The starting design, a 63-residue minibinder, was modelled against an ABC transporter ATP-binding protein from the Terrabacteria group, possibly a single domain of it.

Target sequence: MSIIEIKDLCYTYPGAAQPTLRHLNLTVEQGDFLAIVGNNGCGKSTLCKVLNGLIPHFITGTFSGSVKVAGQETRQSDVGSLARKVGYVYQDFENQIVRPTVLDDASYACLNYGMTDYEAQGRQALARCGLQGREEEYVWQLSGGQTHLLALAGAVALGPDILILDEPIAQLDPG

Starting binder: MSFSDLLGRDILFIIALSEDSFEDLRKRLRRGDFEIIEEEITKNEENGFVFIRFKIRRRDERR

Predicted complex (target, then binder):
Amino acid sequence: MSIIEIKDLCYTYPGAAQPTLRHLNLTVEQGDFLAIVGNNGCGKSTLCKVLNGLIPHFITGTFSGSVKVAGQETRQSDVGSLARKVGYVYQDFENQIVRPTVLDDASYACLNYGMTDYEAQGRQALARCGLQGREEEYVWQLSGGQTHLLALAGAVALGPDILILDEPIAQLDPG
Amino acid sequence: MSFSDLLGRDILFIIALSEDSFEDLRKRLRRGDFEIIEEEITKNEENGFVFIRFKIRRRDERR
Repeated sequence: MSIIEIKDLCYTYPGAAQPTLRHLNLTVEQGDFLAIVGNNGCGKSTLCKVLNGLIPHFITGTFSGSVKVAGQETRQSDVGSLARKVGYVYQDFENQIVRPTVLDDASYACLNYGMTDYEAQGRQALARCGLQGREEEYVWQLSGGQTHLLALAGAVALGPDILILDEPIAQLDPG
Repeated sequence: MSFSDLLGRDILFIIALSEDSFEDLRKRLRRGDFEIIEEEITKNEENGFVFIRFKIRRRDERR
């Protein structure tokens, strides 16, 4: 079974004069990586938001076609169930960091879902993302690269099936 | 890029980027002893997307 099935997806933002996504079809079998490559403004981030359910659940607009992610039609799925299956690291990932310590931030999603082992999940995610040993540090002590790894850890801590990285190096300042 | 070192083996990574950024990703992986393999390219011209499904392998397994 494909992990992503998109059939004839059309999407127009509320109030927009033109569709952002037009008759999009995509089937992705389970695998390691999918790159969505395109020029800025072609709707890459819009497609990412469709895949994690933000569109149409929070950003309504005009939506037609079928989008199944991890076996679920996203329009008919509860947002909480999608958020467990699809992790997302936004382009401005620093704004995802909302807790004062590294462990607290990495564990935050699991805590909000009521998981009793949320600290263990957070520690595991930090270790997988290269931040083992830094659990008790304050988030402002991290480098920019380490902050990116923390955002990644927070996104994977719930054990998603899919992780979306939106322009992960879009802020490519030298040094 | 450290993403390949962070894989849960059951996670699909979806990366949204420009063509220039994808070429930079390829170069960075190569410097880190990784290579992109099994590239499958699908173009969606109506939306201006190129979808590239691929795998990453550590190069040090061979030299």

The binder's first strand, residues 12–17, lay between two target strands, pairing through its backbone with D32–G38 on one side and D161–E167 on the other. Its third strand also paired along target F33–V37, with binder F49 and F51 against a hydrophobic surface around target L24, I36 and L47. All structures and binding outcomes here came from computation, not experiment.

## Mutant 1: positions 16 and 28

The replacements were A16→P and R28→F. Binder A16 touched target K44 and paired with L165 and E167; binder R28 had no steady contact. With both in place, the binder was predicted to bind as before. Proline, lacking an amide hydrogen, lost the pairing but added target C48 and D166, while F28 reached L172 and P174. New packing may have offset the lost bonds. The starting design remained the reference.

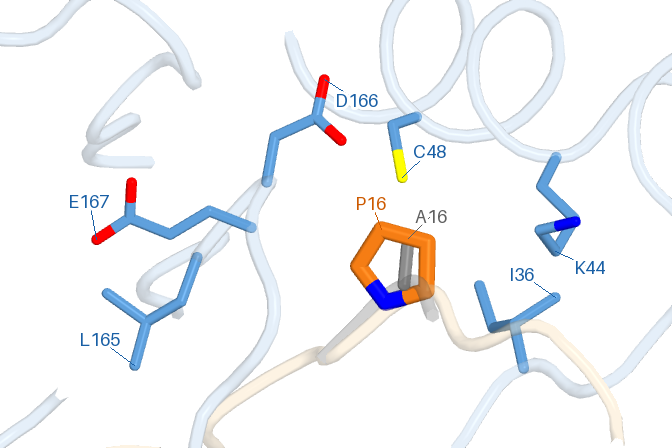
A16→P near target K44, C48 and D166, with the old side chain gray, the new one orange and target residues blue. Throughout, dashed lines are the polar contacts of just the one model drawn; the text follows the consensus of the predictions, so the two can differ.

## Mutant 2: positions 49 and 51

F49→L and F51→K replaced both aromatics on the hydrophobic surface. Binder F49 spanned target L21, L24, I36, C42–K44 and L47; binder F51 covered L24, L26, L34, I36 and L47. The mutant was dropped, with far worse predicted binding. L49 retained only target C42 and K44, and K51 lost L24 and L47 while bonding to the T27 backbone. Shrinking the hydrophobic cover and introducing a charge probably proved costly together.

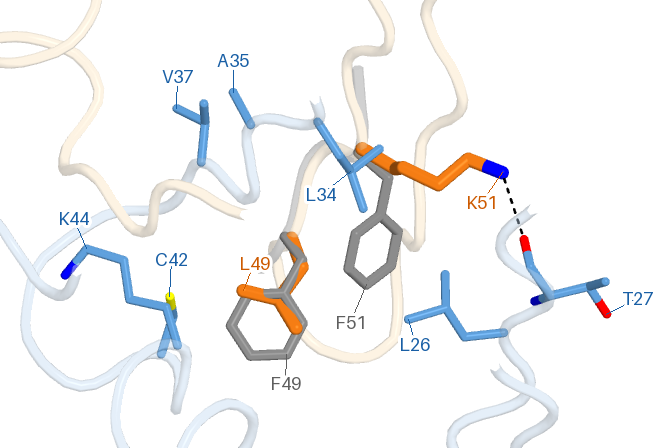
F51→K and F49→L among target L26, T27, L34, C42 and K44.

## Mutant 3: positions 12 and 54

This mutant combined L12→W and F54→H. Binder L12 nestled among target I3, I4, V28, F33 and I162, and binder F54 lay on F33. Relative to the reference, predicted binding deteriorated. W12 kept target I3 but otherwise turned toward E29 and Q30; H54 stayed on F33. Tryptophan may have been too bulky, or histidine too polar a partner for the target ring.

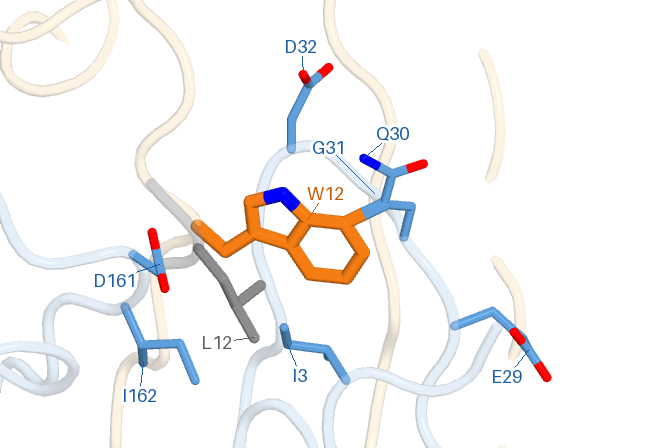
L12→W beside target I3, E29 and Q30.

## Mutant 4: positions 16 and 53

A16→L enlarged the alanine touching target K44, and R53→K replaced an arginine that only grazed V28, F33 and L34. Together they left modelled binding essentially as it was. L16 kept its pairing and reached target I36, C48, I164 and D166; K53 bonded to the T27 backbone. There was apparently room at position 16, but little reward for filling it.

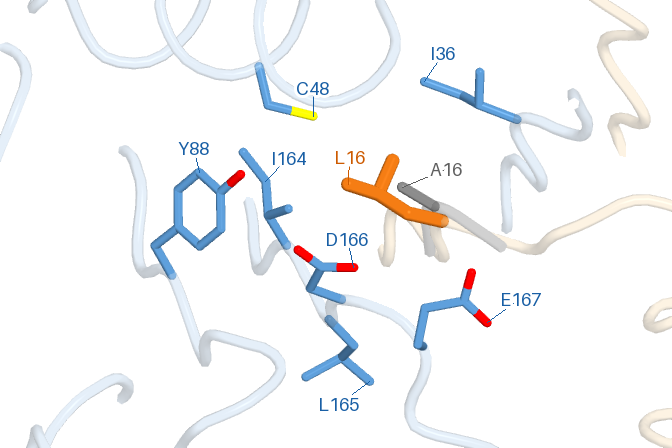
A16→L among target I36, C48, I164 and D166.

## Mutant 5: positions 12, 49 and 53

L12→T and F49→M, at the hydrophobic sites around target I3 and L24 respectively, accompanied R53→K at the lightly engaged arginine. Predicted binding afterwards was about the same. T12 kept target I3 and I162 and gained a hydrogen bond to the G31 backbone, while K53 again found T27. M49 still covered target L24, I36, C42 and G43, suggesting that a long, flexible hydrophobe could stand in for the ring.

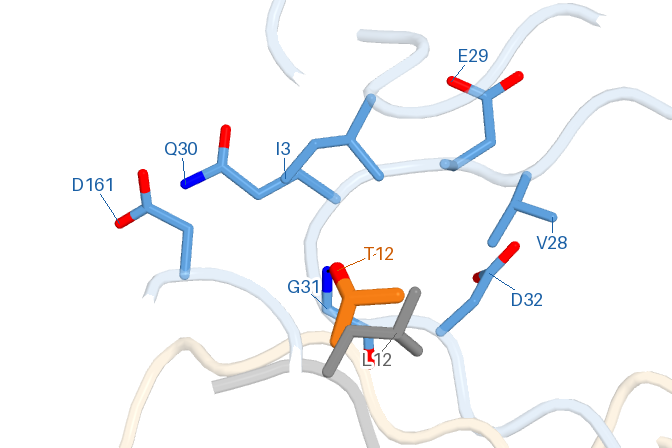
L12→T near target I3, G31 and D161.

## Mutant 6: positions 7 and 17

The replacements were L7→P and L17→F. Binder L7 rested on target F33, and binder L17 paired with I36 and G38. Once they were introduced, the binder was expected to bind more loosely. P7 left target F33 for R128, L152 and V156, while F17 added A35, V37 and I169. Proline may have redirected the N-terminal loop unfavorably, although the contacts alone did not explain the loss.

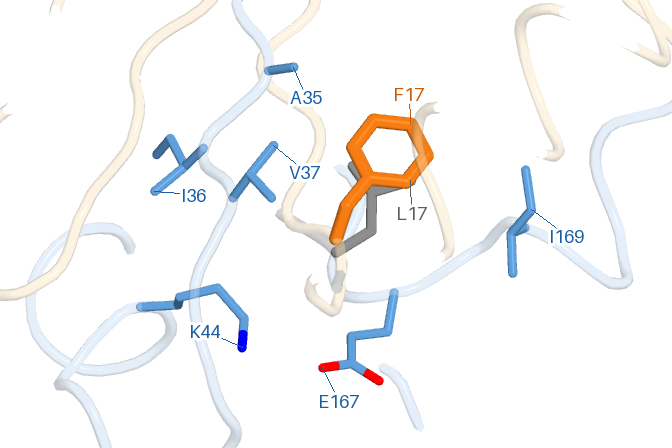
L17→F beside target A35, V37 and I169.

## Mutant 7: positions 46 and 55

E46→T and K55→Y each removed a charge: binder E46 lay against target R22 and H23, and binder K55 against D32. This mutant was set aside, with poorer computed binding. T46 hydrogen-bonded to target R22 but lost H23, and Y55 scarcely reached D32. Both original residues had faced an opposite charge, so lost electrostatic attraction was a plausible cause.

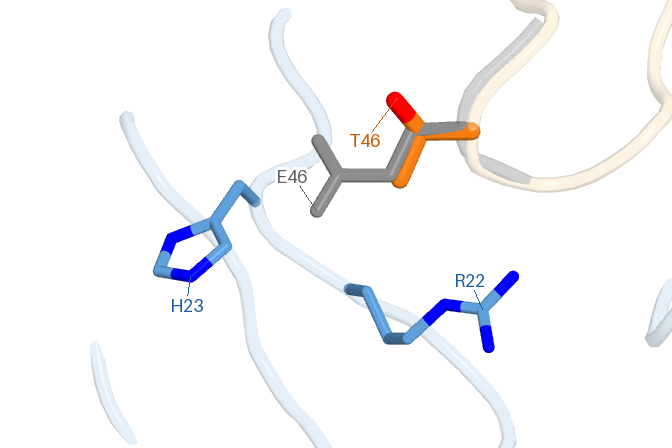
E46→T beside target R22 and H23.

## Mutant 8: positions 5, 12 and 14

This mutant carried D5→P, L12→T and I14→V. Binder D5 brushed target R128, L12 occupied the site around I3, and I14 touched L34, I36, I162 and I164. Against the reference, predicted binding improved, and all three replacements were carried forward.

T12 again bonded to the target G31 backbone, V14 exchanged I162 for L51, and P5 stayed peripheral. Binder S2 also gained target H148 and L149. Threonine and valine are compact, β-branched residues that may have suited the enclosed strand, and proline may have steadied the loop, but no single replacement could be credited.

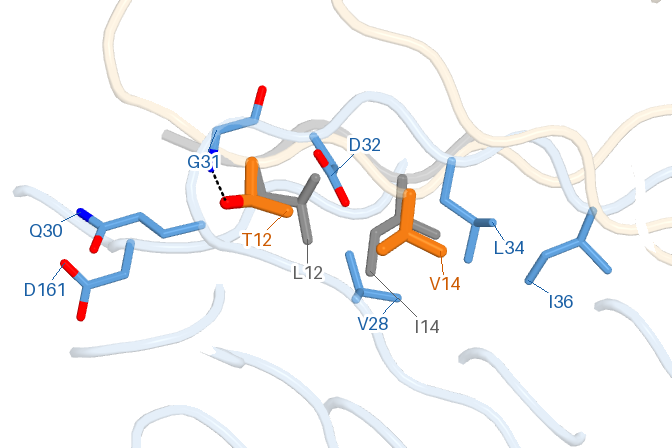
L12→T and I14→V near target G31, L34, I36 and D161.

## Mutant 9: positions 6, 14 and 44

L6→R, V14→I and N44→D were made in the new reference. Binder L6 touched target R128 and C129, V14 touched L34, I36, L51 and I164, and N44 skimmed L24 and N25. The combination weakened modelled binding. R6 held no steady contact, I14 lost target L51, and D44 remained marginal. Binder S2 also lost its hold, so placing arginine near target R128 may have unsettled the N-terminus.

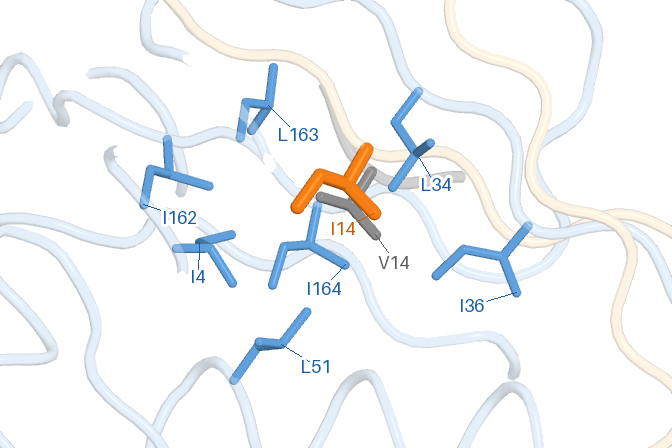
V14→I among target L34, I36, L51 and I164.

## Mutant 10: positions 52 and 54

I52→A and F54→Y altered the third strand. Binder I52 paired with target A35 and touched V37; binder F54 both paired with and lay against F33. Predicted binding was stronger, and this mutant became the reference. A52 gave up target V37 but kept its pairing, Y54 preserved the aromatic contact, and binder L17 gained a backbone hydrogen bond to K44. The smaller residue perhaps let the strands settle, though the contacts offered no clear explanation.

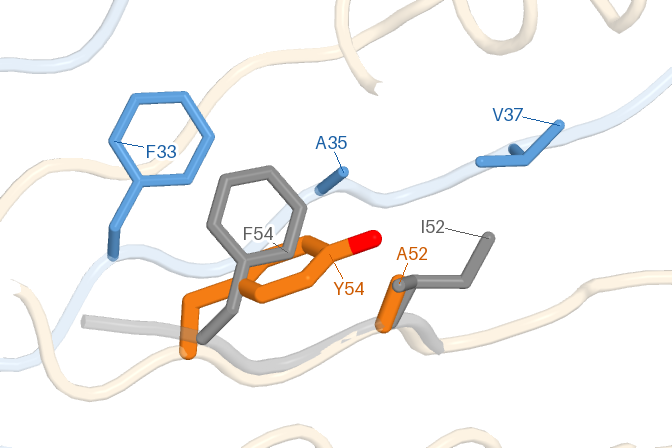
I52→A and F54→Y beside target F33, A35 and V37.

## Mutant 11: positions 6, 11 and 18

The replacements were L6→G, I11→Q and S18→D. Binder I11 sat on target I162 and L163; L6 now only grazed R128, L152, V156 and L163, as S18 did V37, G38, K44 and E167. With these changes, the binder was predicted to hold the target more loosely. G6 had no steady contact, Q11 traded packing for bonds to the target P160 and D161 backbone, and D18 remained peripheral. Stripping hydrophobic side chains from the loop was a likely cause.

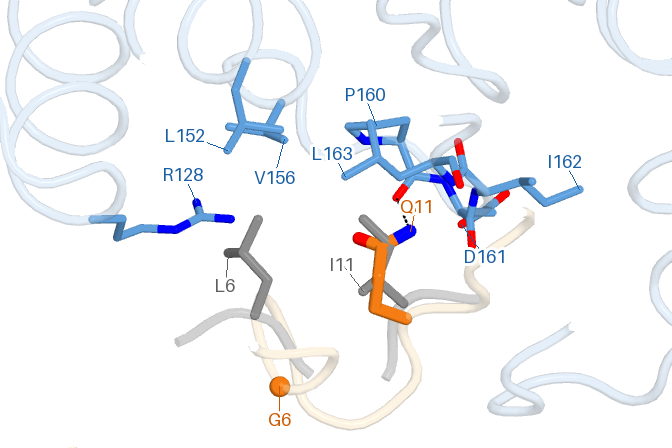
I11→Q and L6→G near target R128, P160, D161, I162 and L163.

## Mutant 12: positions 15 and 16

I15→L and A16→P changed neighbors in the first strand. Binder I15 touched target F33, L165 and P168, and A16 touched K44 and D166. The mutant brought no predicted gain or loss and was not retained. L15 reproduced the isoleucine's contacts, while P16 added target C48 and kept the E167 pairing but lost that with L165. This end of the strand seemed accommodating.

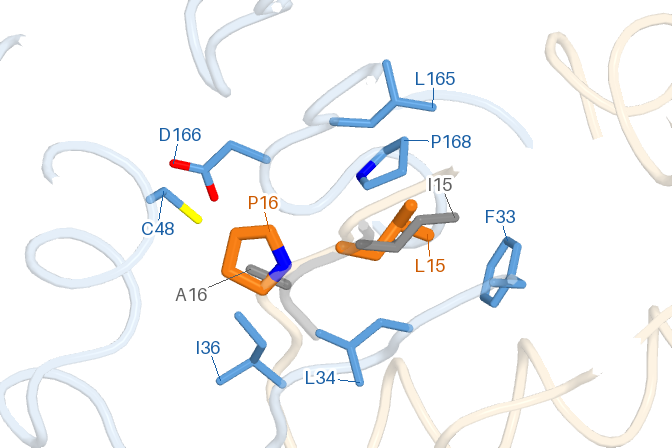
I15→L and A16→P among target F33, C48, L165 and P168.

## Mutant 13: positions 28 and 50

R28→F was paired with V50→S. Binder R28 now bonded to the target D173 backbone, and binder V50 paired with V37. Relative to the reference, computed binding was essentially unchanged. F28 found no steady partner, so the arginine's bond appeared dispensable. S50 kept the pairing, which required only its backbone.

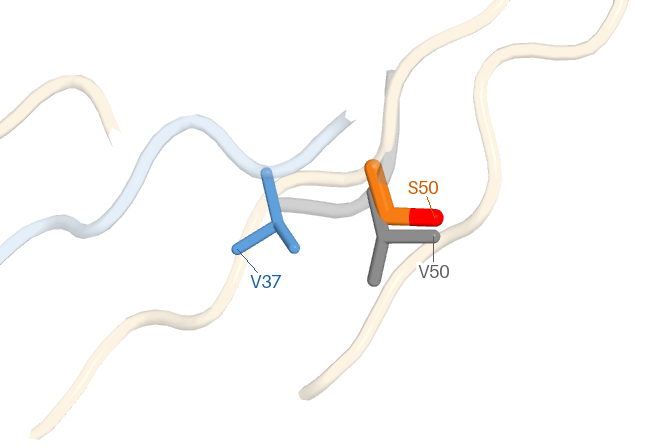
V50→S beside target V37.

## Mutant 14: positions 17 and 18

L17→F and S18→D were combined. Binder L17 bonded through its backbone to target I36, G38 and K44, with S18 loosely alongside. They left predicted binding much as it was. F17 kept the strand pairing, lost the bond to target K44 and touched F33 and A35; D18 made only glancing contacts. Their tolerance here suggested that the accompanying loop replacements had caused the losses in mutants 6 and 11.

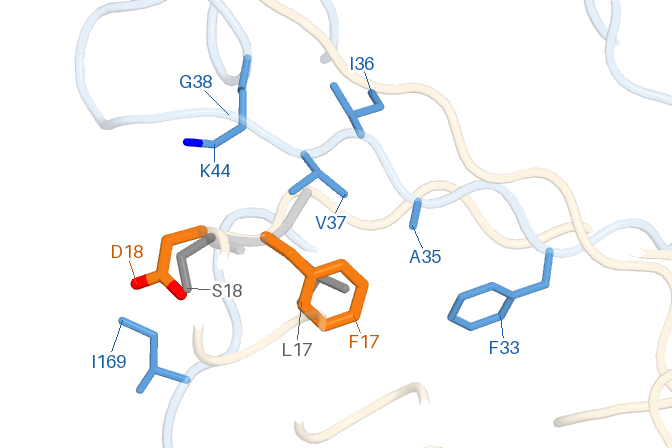
L17→F and S18→D near target F33, A35, V37 and G38.

## Mutant 15: positions 16, 49 and 53

This mutant carried A16→P, F49→M and R53→K. Binder A16 paired with target L165 and E167, F49 covered the surface around L24, and R53 now formed a salt bridge with D32. Modelled binding afterwards was about the same. P16 lost its pairing but gained target C48, M49 kept the center of its site, and K53 exchanged the bridge for T27, V28 and L34. Substitute contacts evidently sufficed.

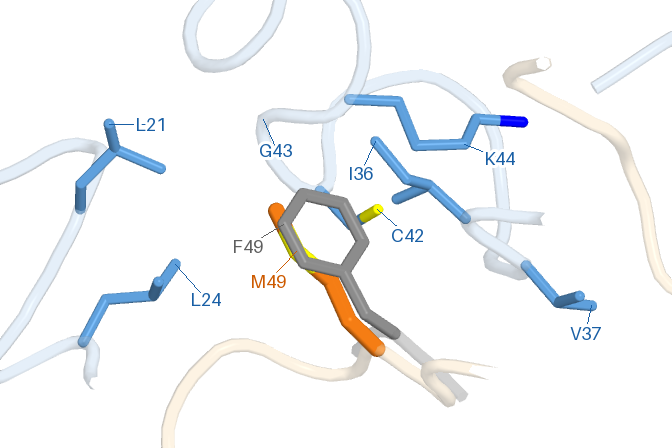
F49→M among target L24, I36, C42 and G43.

## Mutant 16: positions 46 and 56

The replacements were E46→P and I56→L. Binder E46 touched target R22 and H23, and binder I56 touched F33. With both introduced, the binder was expected to bind as before. P46 kept target R22, and L56 stayed on F33. The glutamate's charge thus seemed unnecessary, pointing toward K55→Y as the likelier liability in mutant 7.

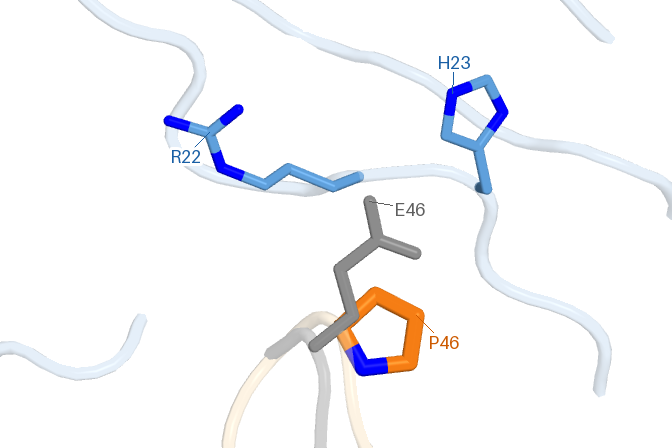
E46→P beside target R22 and H23.

## Mutant 17: positions 11 and 15

I11→M and I15→L replaced the isoleucines lying, respectively, on target I162 and L163 and on F33, L165 and P168. The mutant was neither better nor worse in prediction. Both new residues kept the same partners, suggesting that hydrophobic character mattered more here than exact shape.

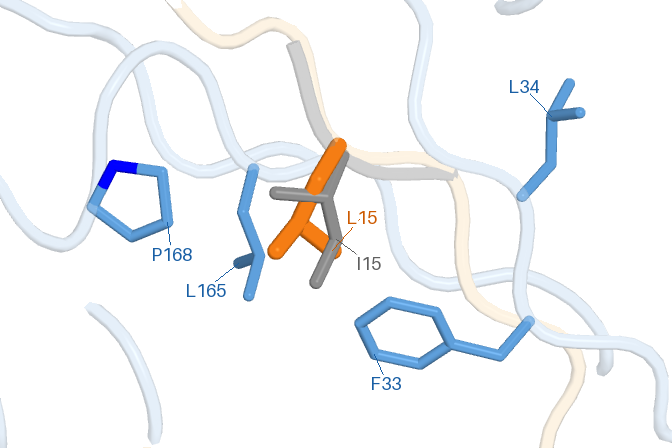
I15→L among target F33, L165 and P168.

## Mutant 18: positions 6 and 21

L6→Q and S21→V changed two lightly engaged residues, binder L6 near target R128 and L152, and binder S21 near I169. Against the reference, predicted binding deteriorated. V21 settled on target I169, but Q6 had no steady contact, and binder S2, F3 and L7 lost L149, L165 and F33, respectively. Every mutant lacking L6 had fared worse, suggesting that it organized the loop, although it was never replaced alone.

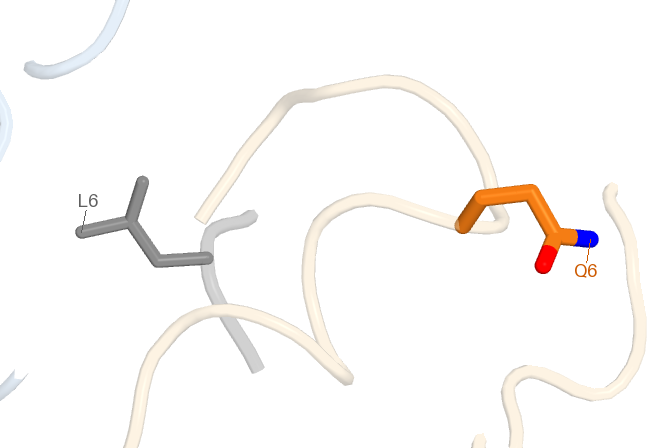
L6→Q, with the old binder laid onto the new pose and no target residue close enough to be drawn.

## What the target wanted

The best design was mutant 10, carrying D5→P, L12→T, I14→V, I52→A and F54→Y. It was predicted to bind better than the start, with a confidently modelled interface.

Final binder: MSFSPLLGRDITFVIALSEDSFEDLRKRLRRGDFEIIEEEITKNEENGFVFARYKIRRRDERR

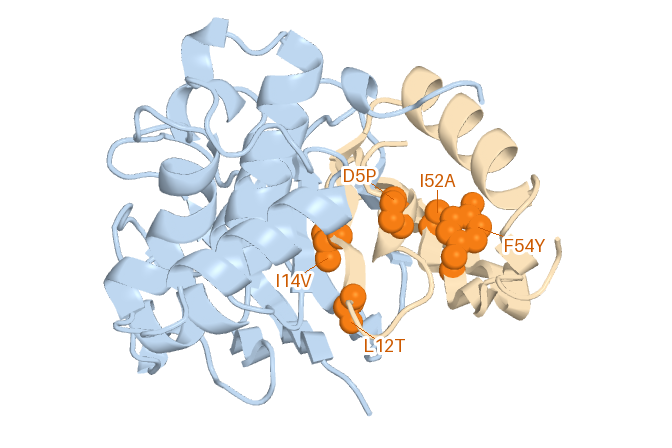
The final complex, with the target pale blue, the binder pale orange and side chains differing from the start as orange spheres.

The predictions favored a binder strand paired between the target's two strands, with compact threonine and valine at binder positions 12 and 14 and hydrophobes at 11 and 15. On the third strand they favored phenylalanine or methionine at 49, phenylalanine at 51, and alanine at 52 together with tyrosine at 54 against target F33. They also supported keeping binder L6 and L7 in the loop, and K55, which formed salt bridges with target E29 and D32 in the final model.

Binder positions 16, 28, 50 and 53 tolerated change. Predicted losses accompanied reduced or charged cover at 49 and 51, tryptophan at 12 with histidine at 54, tyrosine at 55, and removal of the loop leucines. Since replacements always came in groups, these combinations were more clearly disfavored than any one member.